# Designing a nanobody against an MmcQ/YjbR family protein

The target, a predicted DNA-binding protein of the MmcQ/YjbR family from Nonlabens: MEVDQLQNYCLNKKGTTEEMPFDNETLVFKVMGKMFMLLGLGRWERGEQAINVKCDPQTAIELREQFDGVVVGAFHMSKKHWNTIRVNQSMPDVEVFTWIDHSYELVVSGMTKKLQAELKLLD

The starting nanobody (VHH): DVQLVESGGGLVQPGGSLRLSCAASGDMSKFWLLGWYRQAPGKQRELVATINKVLVTEYADSVKGRFTISRDNAKNTVYLQMNSLRPEDTAVYYCNALEIRTGYGFKRYWGQGTLVTVSS

Modelled complex:
């Protein structure tokens, strides 16, 4: 799995923007202004092939237990709501994409119903 | 809870074809990921093919171009079409599903397995 596959997967989701709001080496994917996936380009170039995704607290703990050393609590973000997933390890690529999907849906479900309706109207 | 039931396994000669089916006892739309794994005697269980809710697929390198995963939402069934079978495809094939219960963790479901034997 490569960076461009992850970028394309995220950008194909409705209402998604790609930004670098924190520094010049971290890609942040947002839906309606809310982050759902982060990708450290600098860390990737140094061999740390990983993404950060939002997850509810119970799922985050269970996923870390199932994928010990591959899924860990996010660095620099709330470990309660964010996991780091190391890609190109024991988790299949389509499952990595599935956790991106879950993060997106979790972020969307936390929006006001007005914003959710506006998102559904986008093409 | 949901039950997964595999069928379609059997004995086939090299070069032959089989179609495996995995029927879910409930609404398959709640599954975020569906897949097929296999385990040969003395080996670890390995991924064969997966398909997610938006129909993105993945295949093990050893089966690419020979196997096709698909789903029929109306029948709550996922399929594995296996063509150009080889003796090394001999294994018990397991259906697998991932249900994410937002706020309540997740659950993985496994079928009981169906035996595929490829032998001349």

The site is mostly helical. On the target, Pro92, Val94 and Phe97 form a hydrophobic patch that faces the binder's CDR2 and nearby residues. CDR1 lies along the target helix running through Glu95, Thr98 and His102, while CDR3 reaches across target Trp99 to a second helix bearing Thr59, Glu62, Leu63 and Gln66.

Numbering is sequential along each chain and follows no antibody scheme. All structures and outcomes here are computed rather than measured, so real binding may differ.

## Trial 1: proline in place of Phe106

The binder's Phe106, in CDR3, rests against target Thr59, Glu62, Leu63, Gln66 and Trp99, and its backbone hydrogen-bonds to Glu62. With proline here, computed binding goes down sharply. The variant cannot be placed reliably on the target, probably because proline lacks both the broad aromatic ring and the backbone NH.

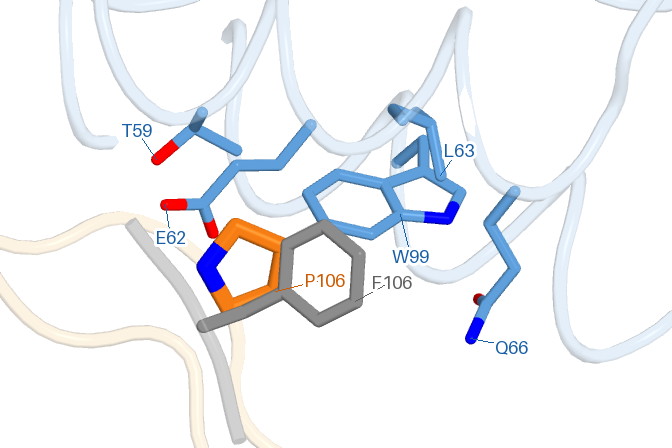
Proline (orange) in place of Phe106 (gray), laid onto the earlier pose, with target Thr59, Glu62, Leu63, Gln66 and Trp99 in blue. These views use one predicted model apiece and draw its polar contacts as dashes; the description keeps to bonds found in a majority of the models.

## Trial 2: lysine in place of Val54, asparagine in place of Ile100

Val54 in CDR2 only grazes target Tyr9 and Asp101, whereas Ile100 in CDR3 sits against target Trp99 and His102. The pair is predicted to be strongly deleterious, and no dependable binding mode emerges. Polar asparagine may be a poor partner for the two rings, but the lysine could also be responsible.

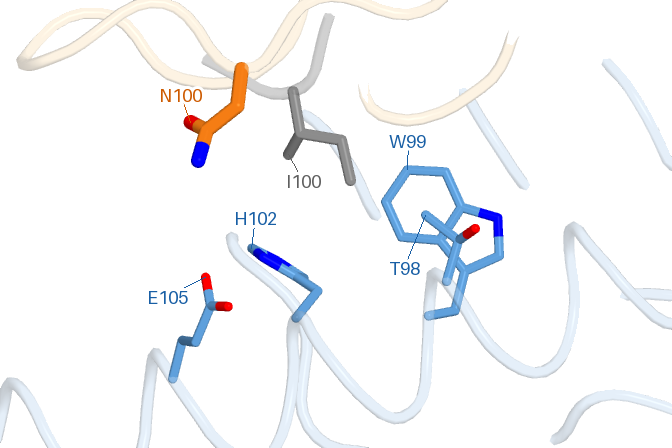
Asparagine in place of Ile100, with target Thr98, Trp99, His102 and Glu105.

## Trial 3: arginine in place of Lys53

Lys53 in CDR2 has no consistent contact with the target. Arginine scores above it, and the change enters the working design. The new side chain just reaches target Glu105. Its longer reach may bring the positive charge nearer that carboxylate, although the contact is marginal at this stage.

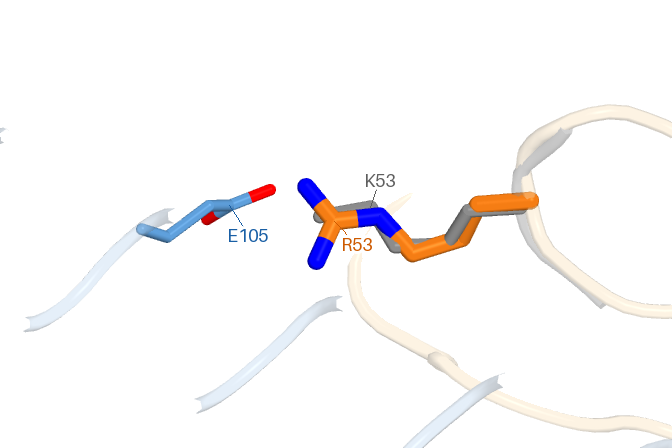
Arginine in place of Lys53, with target Glu105.

## Trial 4: proline in place of Phe106, alongside Arg53

In the new working design, Phe106 meets target Glu62, Leu63, Gln66 and Trp99 and retains its backbone hydrogen bond. Proline is expected to reduce affinity greatly. The binder's placement again becomes uncertain, which suggests that Arg53 cannot make up for the disturbance to CDR3.

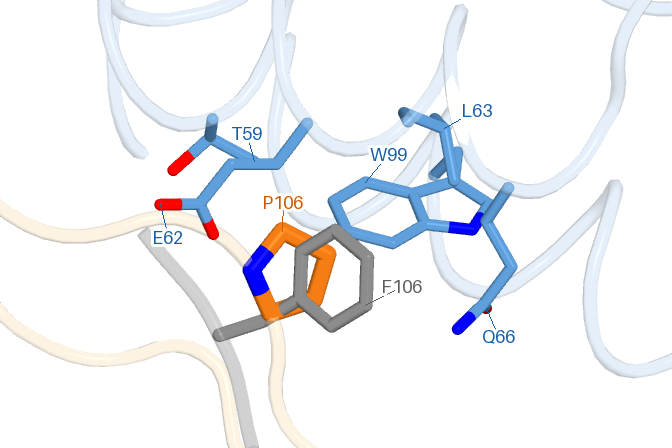
Proline in place of Phe106, laid onto the earlier pose, with target Thr59, Glu62, Leu63, Gln66 and Trp99.

## Trial 5: phenylalanine in place of Leu33

Leu33 in CDR1 lies against target Val94 and Glu95. The modelled interface deteriorates markedly with phenylalanine. The ring keeps both partners and binder Thr50 gains contact with target Val94, but binder Glu58 loses contact with target Pro92. The extra bulk plausibly shifts how the neighbouring residues sit on this patch.

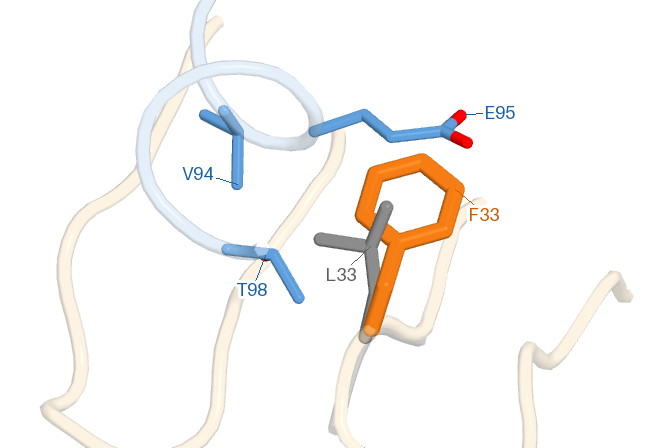
Phenylalanine in place of Leu33, with target Val94, Glu95 and Thr98.

## Trial 6: glycine in place of Thr57

Thr57 in CDR2 makes only glancing contact with target Val94. The glycine variant scores far below the working design. The contacts are unchanged and do not explain this. One possibility is that flexible glycine loosens the strand carrying binder Val56 and Glu58.

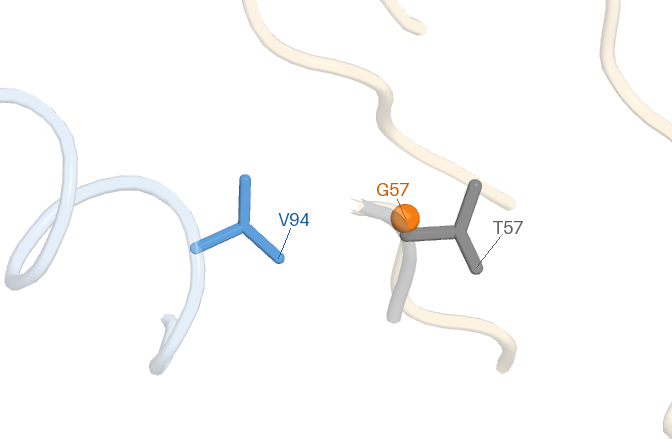
Glycine in place of Thr57, with target Val94.

## Trial 7: serine in place of Arg53, asparagine in place of Arg108

Arg53 lightly touches target Glu105. Arg108, in CDR3, lies against target Gln66, hydrogen-bonds to it and forms a salt bridge with target Glu95. Computed binding falls steeply when both are replaced, and the binder has no well-defined position. Removing two long, positive side chains probably costs attraction to this acidic surface, though their shares cannot be separated here.

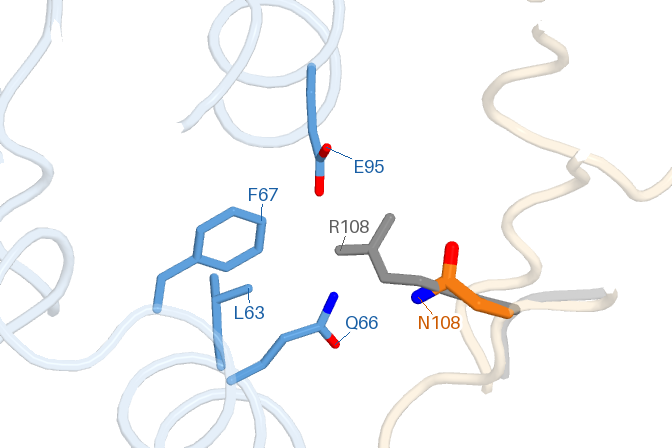
Asparagine in place of Arg108, with target Leu63, Gln66, Phe67 and Glu95.

## Trial 8: valine in place of Ile51, lysine in place of Leu98

Ile51 in CDR2 brushes target Val94, and Leu98 in CDR3 brushes target Glu95, Thr98 and Trp99. Together the changes are predicted to be highly deleterious. The binder adopts a different pose, in which Val51 has no regular partner and Lys98 forms a salt bridge with target Glu45, outside the original site. A charge may be hard to accommodate beside target Trp99, but the valine could contribute too.

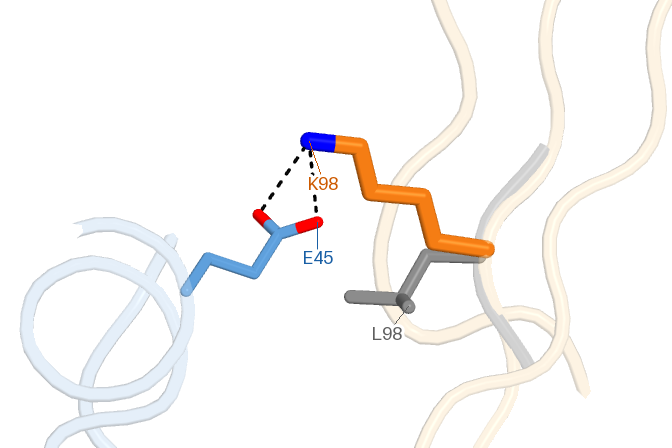
Lysine in place of Leu98, with the old binder laid onto the new pose and target Glu45 drawn.

## Trial 9: lysine in place of Glu58

Glu58 in CDR2 fits against target Pro92, Asp93 and Val94. It hydrogen-bonds to the backbone of the latter two, despite sharing a negative charge with Asp93. Lysine is expected to reduce affinity severely, and it leaves the pose unresolved. Lysine complements the aspartate's charge but cannot accept hydrogen bonds from backbone NH groups, which appear to matter more.

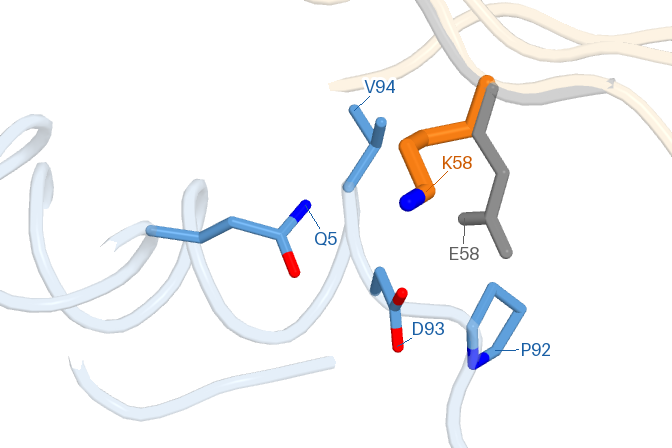
Lysine in place of Glu58, laid onto the earlier pose, with target Gln5, Pro92, Asp93 and Val94.

## Trial 10: arginine in place of Glu58

The same glutamate, bonded to the backbone of target Asp93 and Val94, now becomes arginine. This variant scores far below the working design and also lacks a reliable placement. Arginine is another hydrogen-bond donor, so the result supports the idea that the exposed NH groups at the start of this target helix need an acceptor.

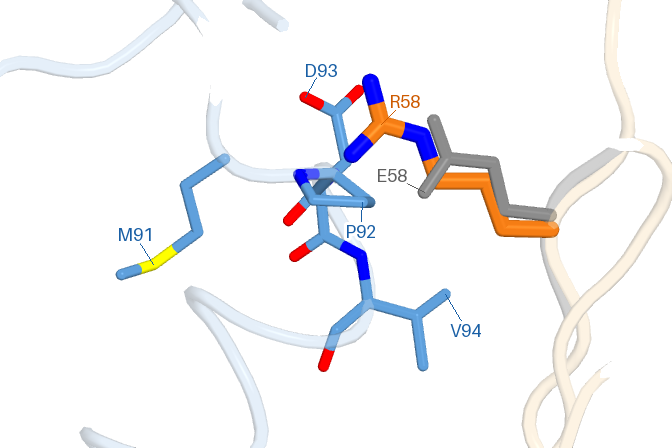
Arginine in place of Glu58, laid onto the earlier pose, with target Met91, Pro92, Asp93 and Val94.

## Trial 11: phenylalanine in place of Tyr104, tyrosine in place of Phe106

In CDR3, Tyr104 skims target Asp56 and Gln58, while Phe106 contacts target Glu62, Leu63, Gln66 and Trp99. The exchange is predicted to be neutral, and the working design stays as it is.

Phe104 keeps the same light contacts. Tyr106 retains the ring's partners, touches target Thr59 and adds hydrogen bonds to target Gln66 and the Glu62 backbone. Binder Leu98 also settles against target Trp99. The new bonds may only repay the cost of taking a hydroxyl out of water, or the two changes may offset each other.

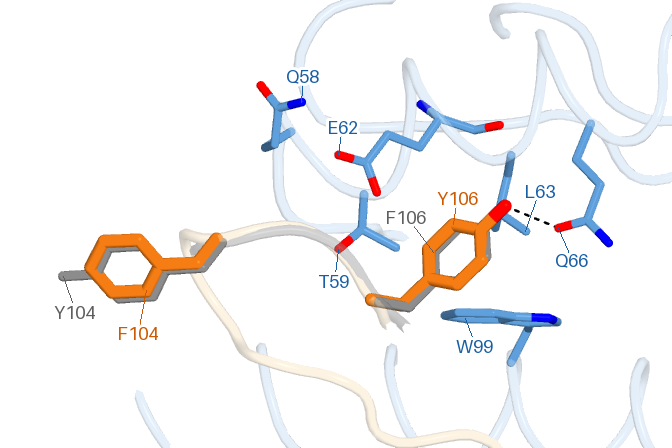
Tyrosine in place of Phe106 and phenylalanine in place of Tyr104, with target Gln58, Thr59, Glu62, Leu63, Gln66 and Trp99.

## Trial 12: serine in place of Asn52, leucine in place of Val56

In CDR2, Asn52 hydrogen-bonds to target Tyr9 and contacts target Val94, while Val56 rests on target Phe97. The modelled interface improves, and both changes are carried forward.

Ser52 gives up the hydrogen bond and only grazes target Val94 and Thr98. Leu56 spans target Val94 and Phe97, and binder Thr50 now reaches that valine too. Fuller coverage of the hydrophobic patch probably outweighs the lost bond, though neither change is tested alone.

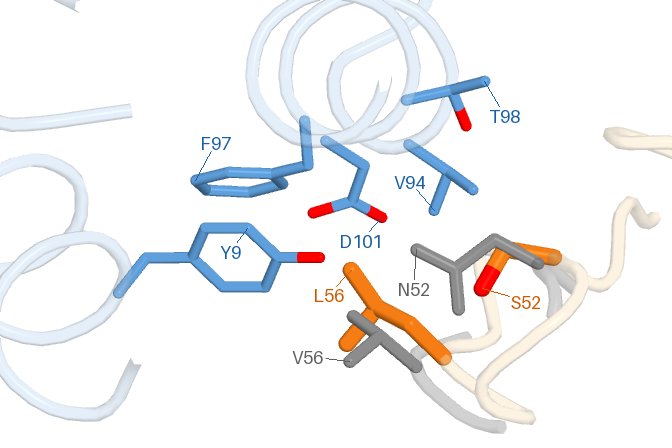
Leucine in place of Val56 and serine in place of Asn52, with target Tyr9, Val94, Phe97, Thr98 and Asp101.

## Trial 13: tryptophan in place of Phe106

Phe106 still sits among target Glu62, Leu63, Gln66 and Trp99. With tryptophan, computed binding goes down by a wide margin. The larger ring keeps these contacts and adds target Thr59, but binder Thr102 loses its hydrogen bond to target His102. The indole may displace the rest of CDR3, although the contacts hardly account for so large a drop.

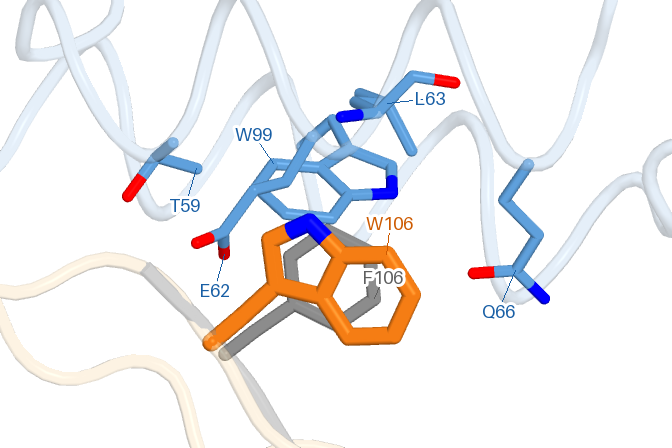
Tryptophan in place of Phe106, with target Thr59, Glu62, Leu63, Gln66 and Trp99.

## Trial 14: histidine in place of Thr57, serine in place of Glu58

Thr57 lies at the edge of target Val94, and Glu58 engages target Pro92, Asp93 and Val94. A large loss of affinity is expected from this pair. Both new residues merely brush target Val94, the two backbone hydrogen bonds disappear, and binder Thr50 loses its contact. Serine is probably too short to reach the backbone, but histidine may share the blame, since position 57 is sensitive on its own.

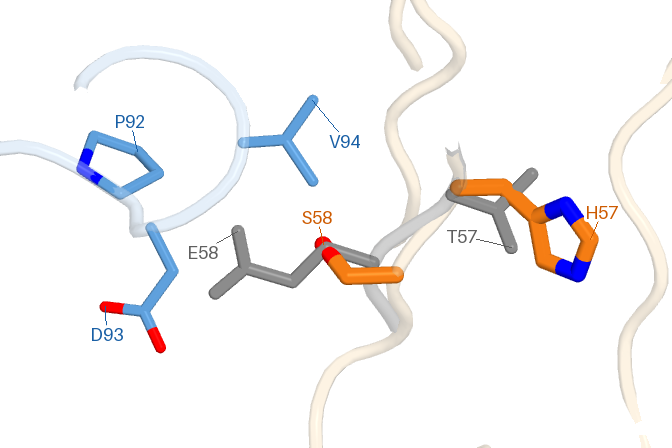
Serine in place of Glu58 and histidine in place of Thr57, with target Pro92, Asp93 and Val94.

## Trial 15: isoleucine in place of Thr102

The binder's Thr102, in CDR3, hydrogen-bonds to the target's His102. Isoleucine is predicted to be beneficial and joins the working design.

Ile102 lies against target Glu105 and Leu106, while binder Leu98 gains contact with target Trp99 and binder Phe106 with target Thr59. The threonine's bond is lost, as are backbone hydrogen bonds from binder Gly103, Gly105 and Phe106 to target Asp56, Thr59 and Glu62, respectively. Burying nonpolar surface seems to be worth more here than polar bonds that water can replace.

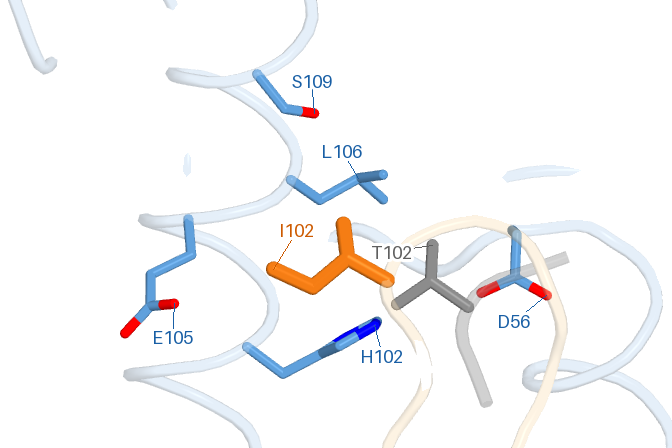
Isoleucine in place of Thr102, with target Asp56, His102, Glu105, Leu106 and Ser109.

## Trial 16: proline in place of Phe106, alongside Ile102

Phe106 now contacts target Thr59, Glu62, Leu63, Gln66 and Trp99 without a backbone hydrogen bond. Proline scores below the working design.

This time a pose survives, but Pro106 misses target Leu63 and Gln66, and binder Leu98 loses target Trp99. Binder Ile102 trades target Glu105 for Asp56 and His102, and binder Gly103 regains its bond to target Asp56. With no backbone bond to lose at position 106, the result suggests that the ring itself matters.

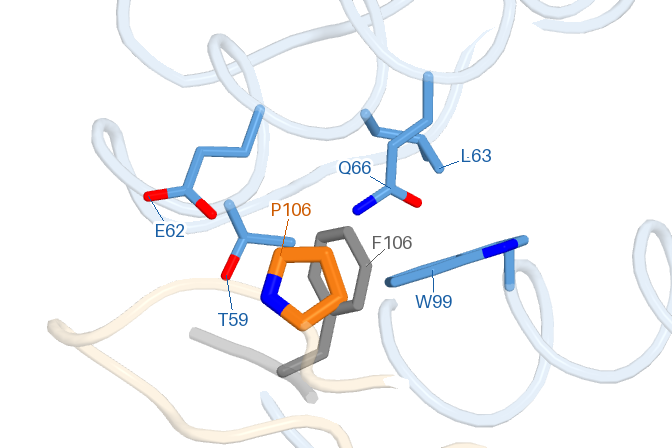
Proline in place of Phe106, with target Thr59, Glu62, Leu63, Gln66 and Trp99.

## Trial 17: asparagine in place of Arg108

Arg108 links two target helices through its hydrogen bond to target Gln66 and its salt bridge with target Glu95. Computed binding goes down with asparagine, which keeps only a faint contact with the glutamine. The short, neutral side chain apparently supplies neither the reach nor the charge.

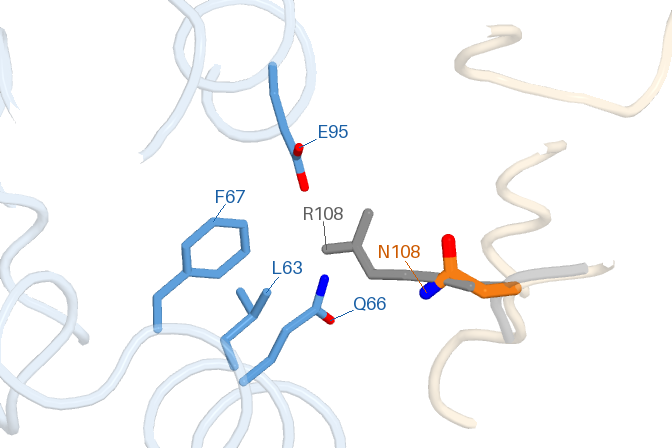
Asparagine in place of Arg108, with target Leu63, Gln66, Phe67 and Glu95.

## Trial 18: arginine in place of Ser52, tyrosine in place of Phe106

Ser52 sits lightly against target Val94 and Thr98, and Phe106 contacts target Thr59, Glu62, Leu63, Gln66 and Trp99. The modelled interface deteriorates greatly.

Arg52 reaches target Phe97, but binder Leu33, Leu47 and Leu56 lose target Glu95, Pro92 and Val94, respectively. Tyr106 misses target Gln66, although the three CDR3 backbone hydrogen bonds return. Because tyrosine is tolerated in trial 11, crowding by arginine is the likelier cause, but neither change is isolated.

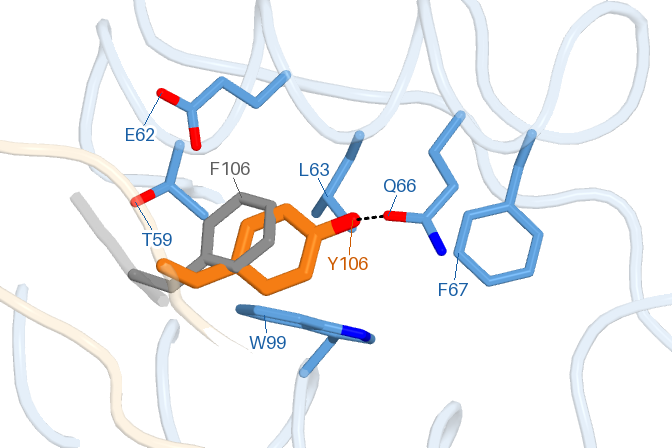
Tyrosine in place of Phe106, with target Thr59, Glu62, Leu63, Gln66, Phe67 and Trp99.

## The resulting design

The best design is the working design from trial 15: DVQLVESGGGLVQPGGSLRLSCAASGDMSKFWLLGWYRQAPGKQRELVATISRVLLTEYADSVKGRFTISRDNAKNTVYLQMNSLRPEDTAVYYCNALEIRIGYGFKRYWGQGTLVTVSS

It carries serine in place of Asn52, arginine in place of Lys53, leucine in place of Val56 and isoleucine in place of Thr102. It scores far above the starting nanobody, and its interface is predicted with confidence. In this model, binder Arg53 forms a salt bridge with target Glu105.

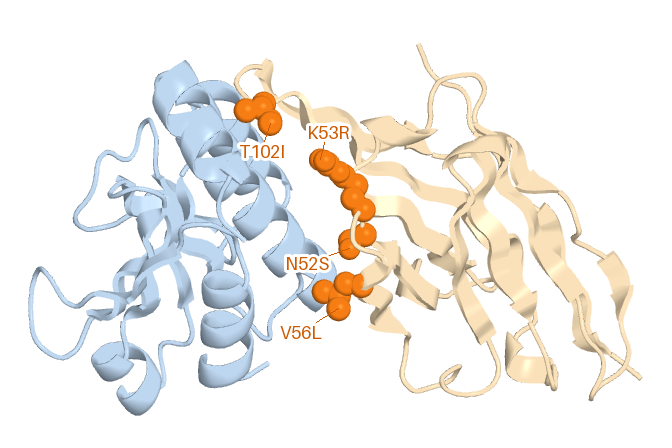
The whole final complex, with the target pale blue, the binder pale orange and the side chains that differ from the start as orange spheres.

## What this target wants from a binder

The predictions favor well-fitted hydrophobic side chains along the target helices. Binder Leu33, Leu47, Thr50 and Leu56 cover the patch around target Val94, with a small serine at position 52 beside them. Binder Trp32, Leu98, Ile100 and Ile102 cover the target helix from Thr98 to Leu106. Binder position 106 suits phenylalanine, and perhaps tyrosine.

Among polar contacts, they favor glutamate at binder position 58 to accept hydrogen bonds from the target backbone, and arginines at 53 and 108 facing target Glu105 and Glu95.

They disfavor proline or tryptophan at binder position 106, phenylalanine at 33, glycine at 57, a positive charge at 58 and asparagine at 108. Paired changes also cast doubt on bulk at 52 and on polar or charged residues at 98 and 100. Across these models, close nonpolar fit is a better guide than the number of hydrogen bonds, provided that binder Glu58 and Arg108 keep their partners.